Side-chain replacements in a nanobody against a BON domain protein

The starting design is a nanobody modelled against a helix and a strand of a BON domain-containing protein from Betaproteobacteria.

Target: MKMQLHALPFDSQIRVLKAVDDQIITAKIQTALVQHESMQHAFIHVQTFAGGVELTGWVSKAAQKQLAVALAADIQGVSYVVNNLSVRG

Starting nanobody: QVQLVESGGGLVQAGGSLRLSCAASGFTFDDYSIWWYRQAPGKEREWVAAIDTGEGDTWYADSVKGRFTISRDNAKNTVYLQMNSLKPEDTAVYYCNVNLERPGGLVERYWGQGTQVTVSA

In silico complex, binder last:
Amino acid sequence: MKMQLHALPFDSQIRVLKAVDDQIITAKIQTALVQHESMQHAFIHVQTFAGGVELTGWVSKAAQKQLAVALAADIQGVSYVVNNLSVRG
Amino acid sequence: QVQLVESGGGLVQAGGSLRLSCAASGFTFDDYSIWWYRQAPGKEREWVAAIDTGEGDTWYADSVKGRFTISRDNAKNTVYLQMNSLKPEDTAVYYCNVNLERPGGLVERYWGQGTQVTVSA
């Protein structure tokens, strides 16, 4: 990004800061999912927009679906979660 | 109407034990994992333990592993948290939580009112 944040209009600065927050939220959720001992054999894509999180992909057990929701919902900055995971197992 | 009601909190000396209960209604209890959280004064809410649907797996935060045991009785729609070897740092309001899926995949989080656990030195 070549443009400095403070050179943007105020509303544009807010949108840029929220996009960075979304990237941080996504990274924290991905880390939580990778590090949890019960989330093995799952392939989860995390997409964050304005604090809303969508989970897509698949898990091997129904319990992993609910665990992924809890791990995502617990991350600071998450306002809601949409769970579109499927169970393949 | 979804409802979670915690009970069993109280004052206990360090090294003591308490058993918390979470009575649930208004949803298909057997289909959902149930979670215990706690919140100490001036701190963020933190996860403590979880139990899978049916009589499945259990999970614990590192700070309580070996001391706390979560269980469920599906016939009574109730989850329990047995807390042994309590420490002053376990002092908190304890909440149970369920995360329901609505049509379209939207997750709605429900919480009980909490039960106070106080562990004195």

Numbering is sequential along each chain, not an antibody scheme. CDR1 and CDR2 lie along the target helix, around Ala63, Gln66 and Ala70, while CDR3 pairs its backbone with the target strand at Val81 and Asn83. Nanobody Asp57, Glu101 and Arg109 form salt bridges with target Lys61, Lys65 and Asp74, respectively.

All structures and binding outcomes here come from computation, not measurement. Each mutant is made from, and compared with, the parent sequence, meaning the best nanobody so far.

What happens on changing threonine 53 to alanine and asparagine 99 to phenylalanine?

Prediction: The mutant ranks higher and becomes the parent. In CDR3, Asn99 packed against target Val69; Phe99 also covers Ala70 and Ala73, a nonpolar patch that plausibly suits a ring. CDR2 position 53 gives up a marginal contact, and nanobody Arg109 leaves Ala73. Neither replacement is tested alone.

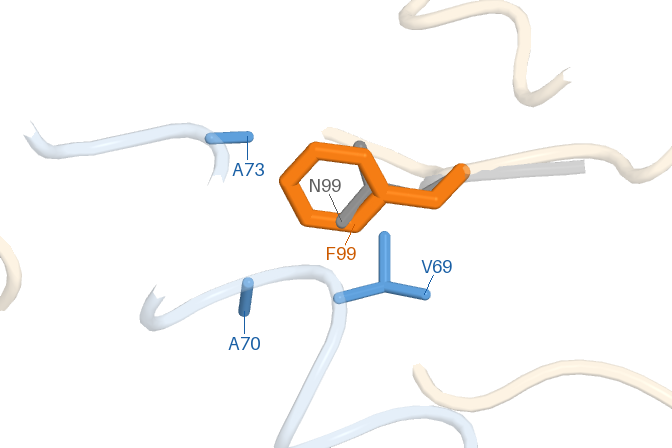
Asparagine 99 to phenylalanine beside target Val69, Ala70 and Ala73, with the old side chain gray, the new orange and the target blue. Each close-up shows one of several predicted models, with close polar atoms joined by dashes; only those that persist from model to model count as bonds in the text.

What about aspartate 57 to isoleucine, in CDR2?

Prediction: This is computed to be favorable and is kept. The salt bridge to target Lys61 disappears, and Ile57 only grazes Ala63. The contacts leave the gain unexplained, though exposed salt bridges often contribute little.

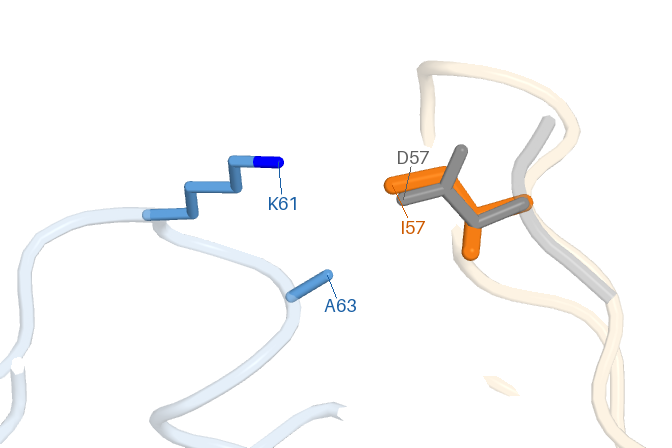
Aspartate 57 to isoleucine, with target Lys61 and Ala63.

How do glutamate 101 to serine and arginine 109 to asparagine fare?

Prediction: The mutant ranks far lower, with no reliable binding pose. Both CDR3 charges go, so the salt bridges to target Lys65 and Asp74 cannot form; either loss could be responsible.

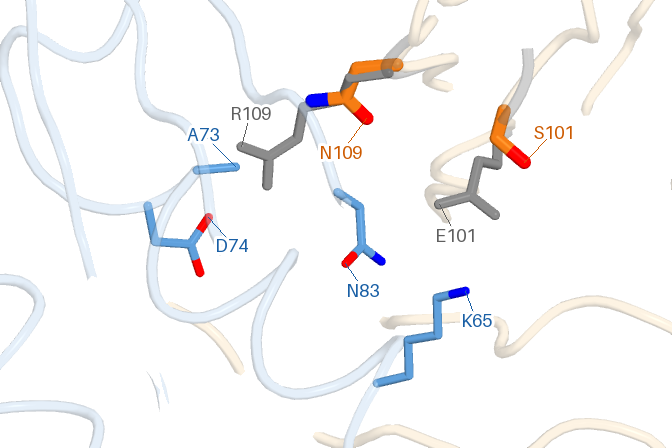
Glutamate 101 to serine and arginine 109 to asparagine, overlaid on the parent pose, with target Lys65, Ala73, Asp74 and Asn83.

And glutamate 101 to tyrosine alone?

Prediction: The modelled interaction gets much weaker. Tyr101 rests against target Gln66, giving up the Lys65 salt bridge and Asn83 hydrogen bond. Packing apparently cannot replace the carboxylate's polar contacts.

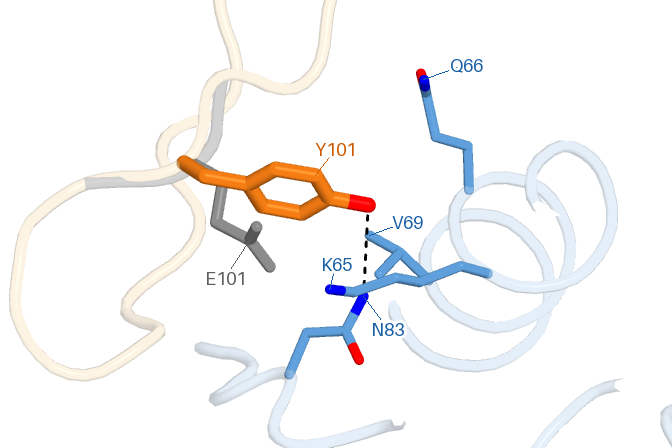
Glutamate 101 to tyrosine, with target Lys65, Gln66, Val69 and Asn83.

What follows from phenylalanine 99 to isoleucine, glycine 104 to alanine and arginine 109 to leucine?

Prediction: A large predicted loss follows, and the pose is uncertain. The ring on the target helix and the charge facing Asp74 vanish together. Gly104 only skimmed the target, though its flexibility may matter.

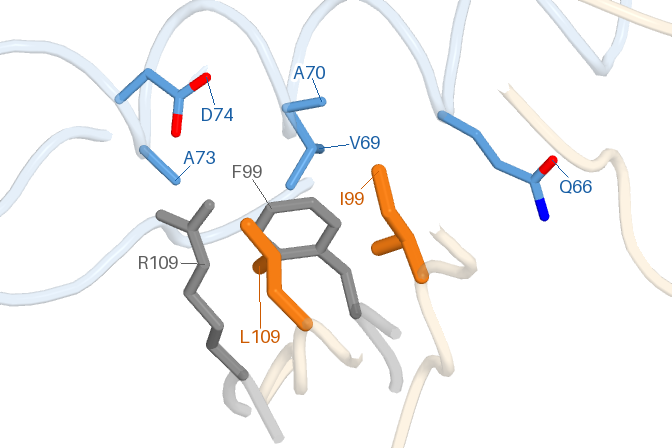
Phenylalanine 99 to isoleucine and arginine 109 to leucine, with target Val69, Ala70, Ala73 and Asp74.

How about phenylalanine 99 to leucine with glutamate 101 to valine?

Prediction: The pair is predicted to be strongly deleterious, yielding no dependable pose. Leucine is smaller than the ring it replaces, and valine cannot pair with target Lys65, which might suffice to explain the drop.

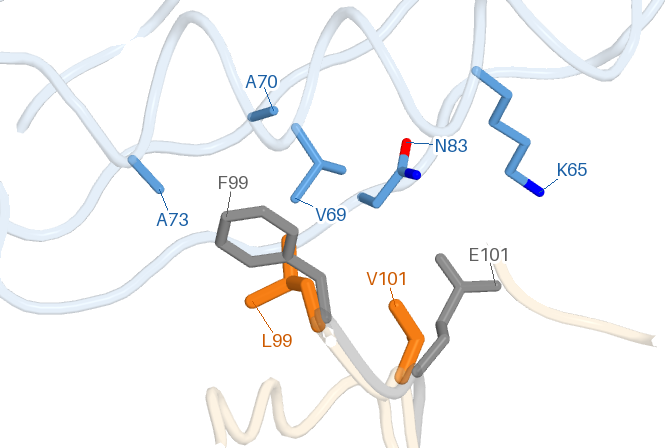
Phenylalanine 99 to leucine and glutamate 101 to valine, overlaid on the parent pose, with target Lys65, Val69, Ala70, Ala73 and Asn83.

What comes of leucine 106 to isoleucine and valine 107 to phenylalanine?

Prediction: The mutant ranks much lower and cannot be placed confidently. Leu106 lay against target Tyr80, while Val107 nestled against Val69 and Val81. A ring may crowd this junction of helix and strand.

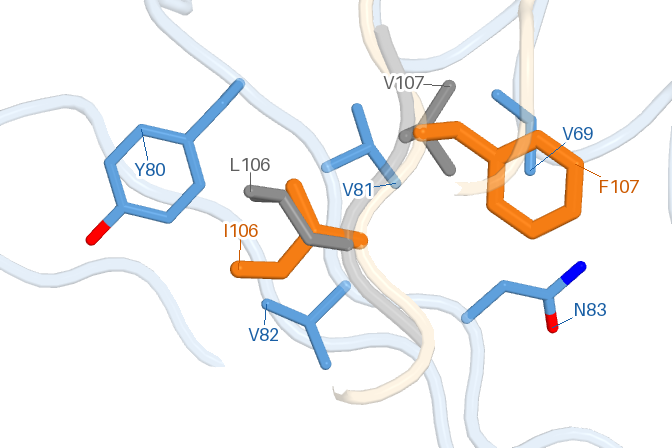
Leucine 106 to isoleucine and valine 107 to phenylalanine, with target Val69, Tyr80 and Val81.

What about phenylalanine 99 to asparagine, glycine 105 to isoleucine and leucine 106 to glutamine?

Prediction: These are computed to be highly unfavorable. The nanobody adopts a different pose, with Asn99 against target Leu17. Position 105 loses its backbone hydrogen bond to Asn83, and position 106 leaves Tyr80.

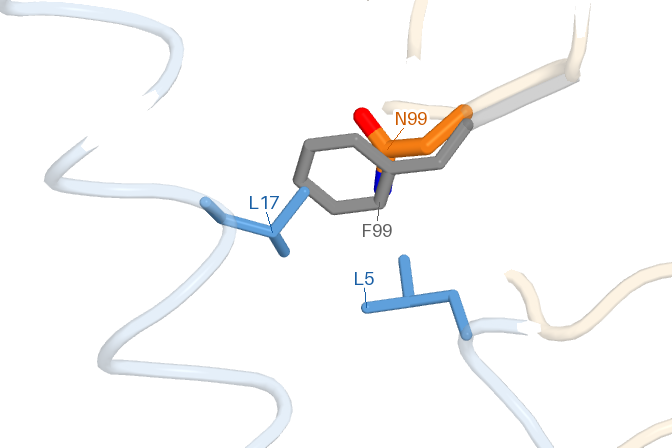
Phenylalanine 99 to asparagine, with the parent overlaid on the mutant pose, near target Leu5 and Leu17.

How does valine 107 to tryptophan fare?

Prediction: The predicted loss is large. Trp107 keeps the backbone bond to target Val81 and packs against Gln66, Val69 and Asn83, but nanobody Glu101 loses its bonds to Lys65 and Asn83. The bulky ring probably displaces this neighbor.

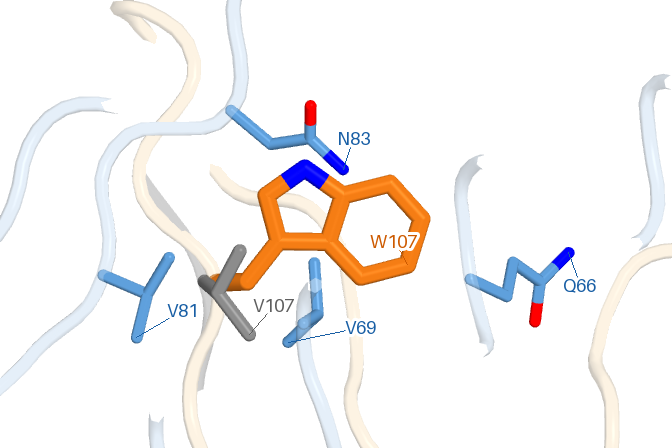
Valine 107 to tryptophan, with target Gln66, Val69, Val81 and Asn83.

What happens with serine 33 to histidine and glutamate 101 to leucine?

Prediction: The mutant falls far below the parent, without a trustworthy pose. In CDR1, Ser33 hydrogen-bonded to target Gln66, where histidine may be too large. Leucine also removes the charge facing Lys65, so the cause is ambiguous.

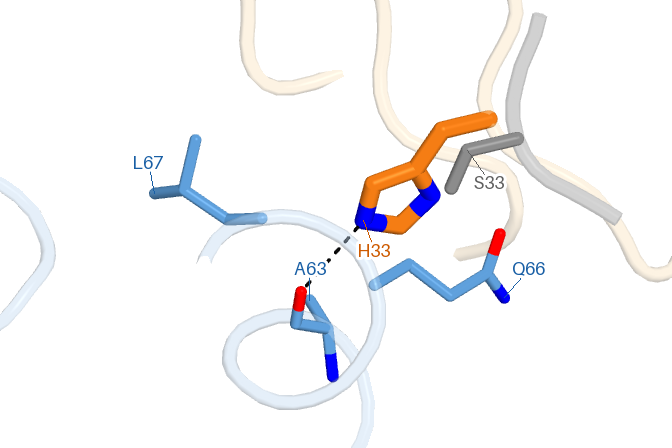
Serine 33 to histidine, with target Ala63, Gln66 and Leu67.

And aspartate 52 to methionine with glycine 105 to asparagine?

Prediction: The modelled interaction weakens sharply. Met52 still packs against target Ala63, and Asn105 keeps the backbone bond to Asn83 while adding a hydrogen bond to Asn84. These contacts do not explain the loss; the loop may need a conformation that glycine adopts more easily.

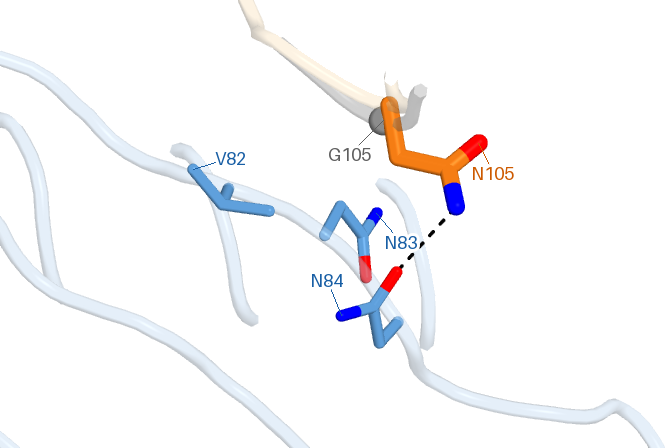
Glycine 105 to asparagine, with target Val82, Asn83 and Asn84.

What results from serine 33 to alanine, glycine 54 to lysine and arginine 102 to tyrosine?

Prediction: The combination is predicted to be beneficial and becomes the parent. Ala33 keeps the backbone bond and packing with target Gln66, so serine's hydroxyl seems dispensable. Positions 54 and 102 make no lasting target contact before or after, and nanobody Leu106 leaves Tyr80. The source of the gain is unclear.

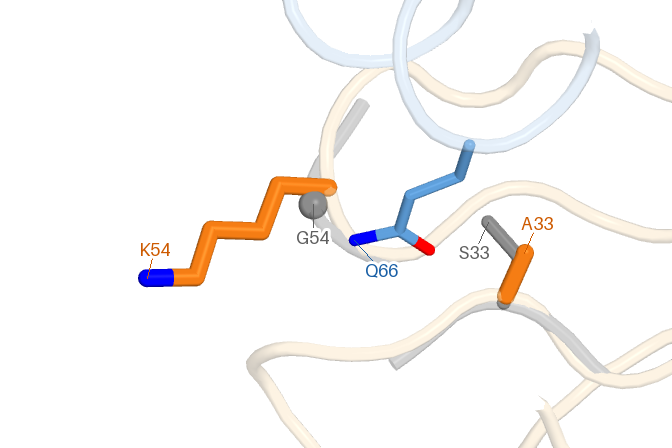
Serine 33 to alanine and glycine 54 to lysine, with target Gln66.

How do tyrosine 32 to histidine, aspartate 52 to asparagine and valine 107 to glutamine fare?

Prediction: The mutant ranks far lower. Position 32 loses a faint contact, Asn52 stays on target Ala63, and Gln107 keeps valine's contacts while reaching Asn83. Despite new contacts elsewhere, CDR1 loses its backbone bonds to target Gln66, and Glu101 its salt bridge, which may account for the drop.

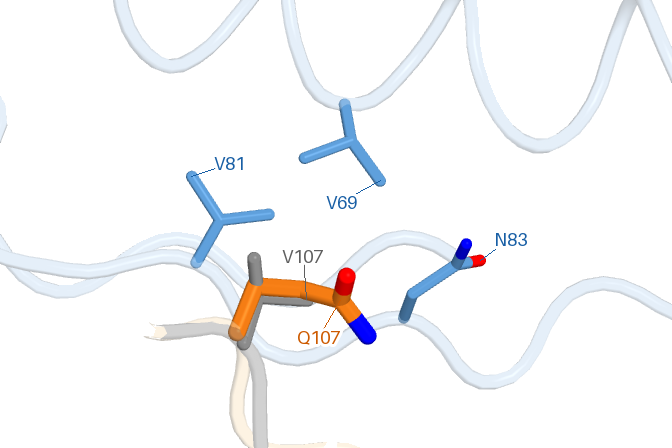
Valine 107 to glutamine, with target Val69, Val81 and Asn83.

What about aspartate 31 to glycine, tyrosine 32 to glutamate and arginine 109 to alanine?

Prediction: A large predicted loss results, with no clear pose. Asp31 bonded to target Gln66 through its backbone, which glycine may loosen, and Tyr32 only brushed that residue. Ala109 cannot pair with Asp74.

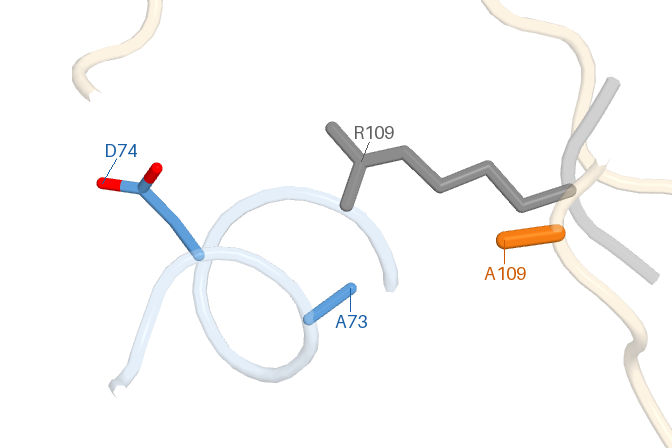
Arginine 109 to alanine, with target Ala73 and Asp74.

What follows from phenylalanine 99 to tyrosine and glycine 104 to tyrosine?

Prediction: The pair is computed to be unfavorable. Tyr99 retains the helix packing and adds a hydrogen bond to target Asp74, while Tyr104, like glycine, only skims Val82 and Asn84. Burying a hydroxyl or stiffening the loop could carry the cost.

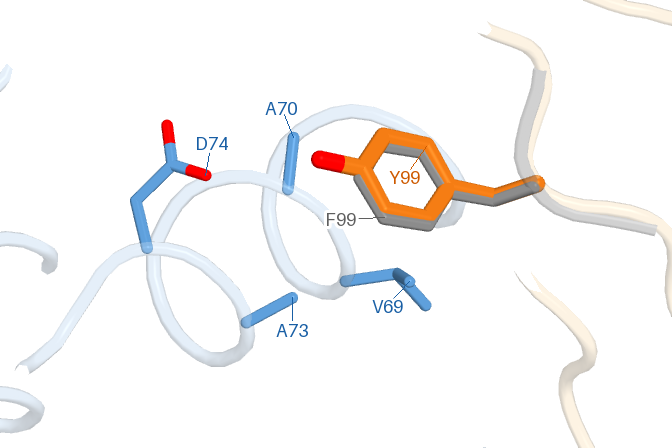
Phenylalanine 99 to tyrosine, with target Val69, Ala70, Ala73 and Asp74.

How about glutamate 55 to valine with glutamate 101 to threonine?

Prediction: The modelled interaction gets far weaker, and neither new residue holds a target contact. Glu55 in CDR2 was peripheral, so losing Glu101's bonds to target Lys65 and Asn83 is the likelier cause.

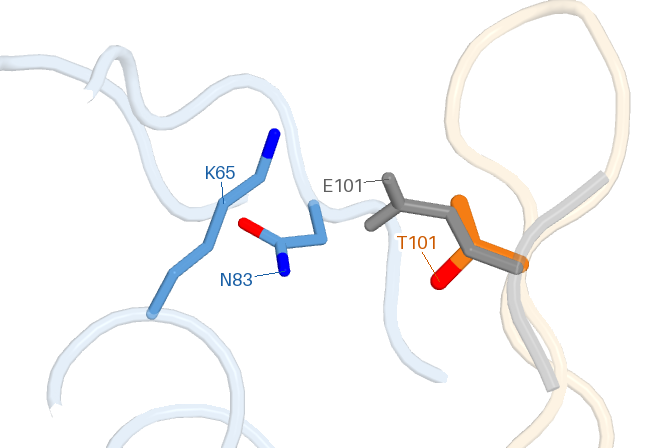
Glutamate 101 to threonine, with target Lys65 and Asn83.

What does tryptophan 59 to leucine do?

Prediction: It is predicted to be strongly deleterious. In CDR2, Trp59 hydrogen-bonded to target Ser38 and packed against Ser38, Ala63 and Leu67; leucine reaches only Leu67. Nanobody Glu101 also loses Asn83, suggesting that the large ring steadies the wider interface.

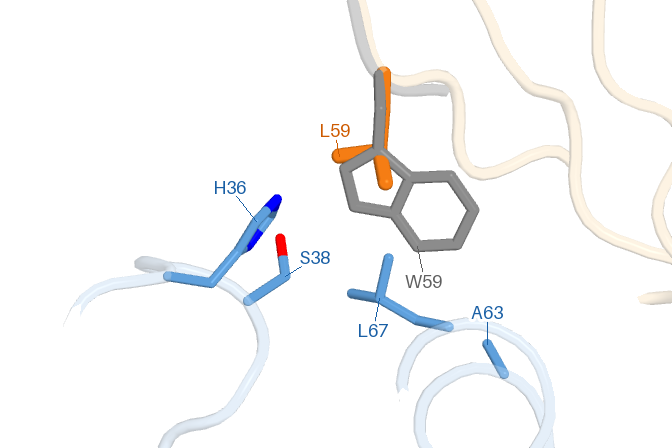
Tryptophan 59 to leucine, with target His36, Ser38, Ala63 and Leu67.

What happens with isoleucine 57 to arginine, phenylalanine 99 to tryptophan and leucine 106 to isoleucine?

Prediction: The mutant ranks much lower, and its pose is unresolved. Ile57 and Leu106 made only slight contacts. Arginine might repel target Lys61, or tryptophan overfill the patch around Ala70, but neither effect is isolated.

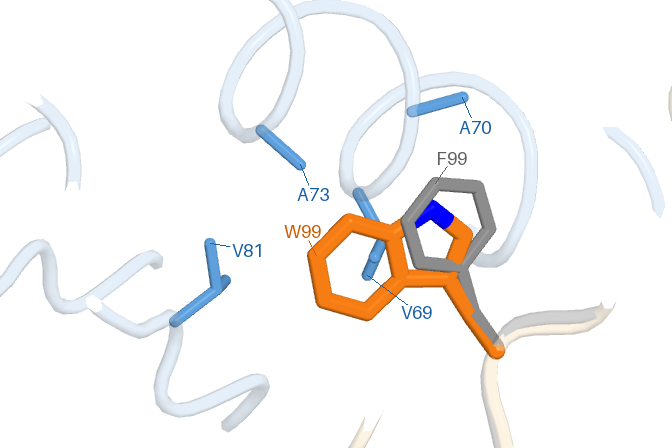
Phenylalanine 99 to tryptophan, overlaid on the parent pose, with target Val69, Ala70, Ala73 and Val81.

The best design carries Ala33, Ala53, Lys54, Ile57, Phe99 and Tyr102. It ranks far above the start in predicted binding, with a confidently modelled interface.

Final nanobody: QVQLVESGGGLVQAGGSLRLSCAASGFTFDDYAIWWYRQAPGKEREWVAAIDAKEGITWYADSVKGRFTISRDNAKNTVYLQMNSLKPEDTAVYYCNVFLEYPGGLVERYWGQGTQVTVSA

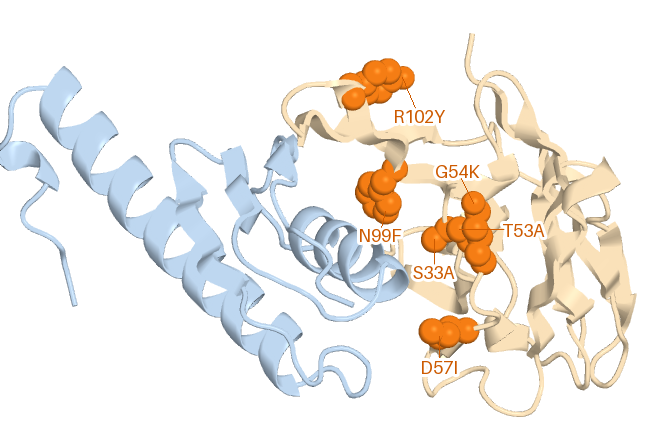
The final complex, with the target pale blue, the nanobody pale orange and side chains differing from the start as orange spheres.

The predictions favor aromatic cover for the target helix: nanobody Phe99 over Val69, Ala70 and Ala73, and Trp59 across Ser38, Ala63 and Leu67. Nanobody Trp35 and Tyr37 also contact this helix but are never varied. Target Lys65 and Asn83 appear to want glutamate at 101, and Asp74 arginine at 109, although that arginine is only replaced in combinations.

Compact residues are favored where the nanobody backbone bonds to the target: alanine at 33 against Gln66, and glycine at 105 and valine at 107 along the strand. The predictions argue against enlarging 107, shrinking 59 or removing the charge at 101, even when a replacement makes new contacts.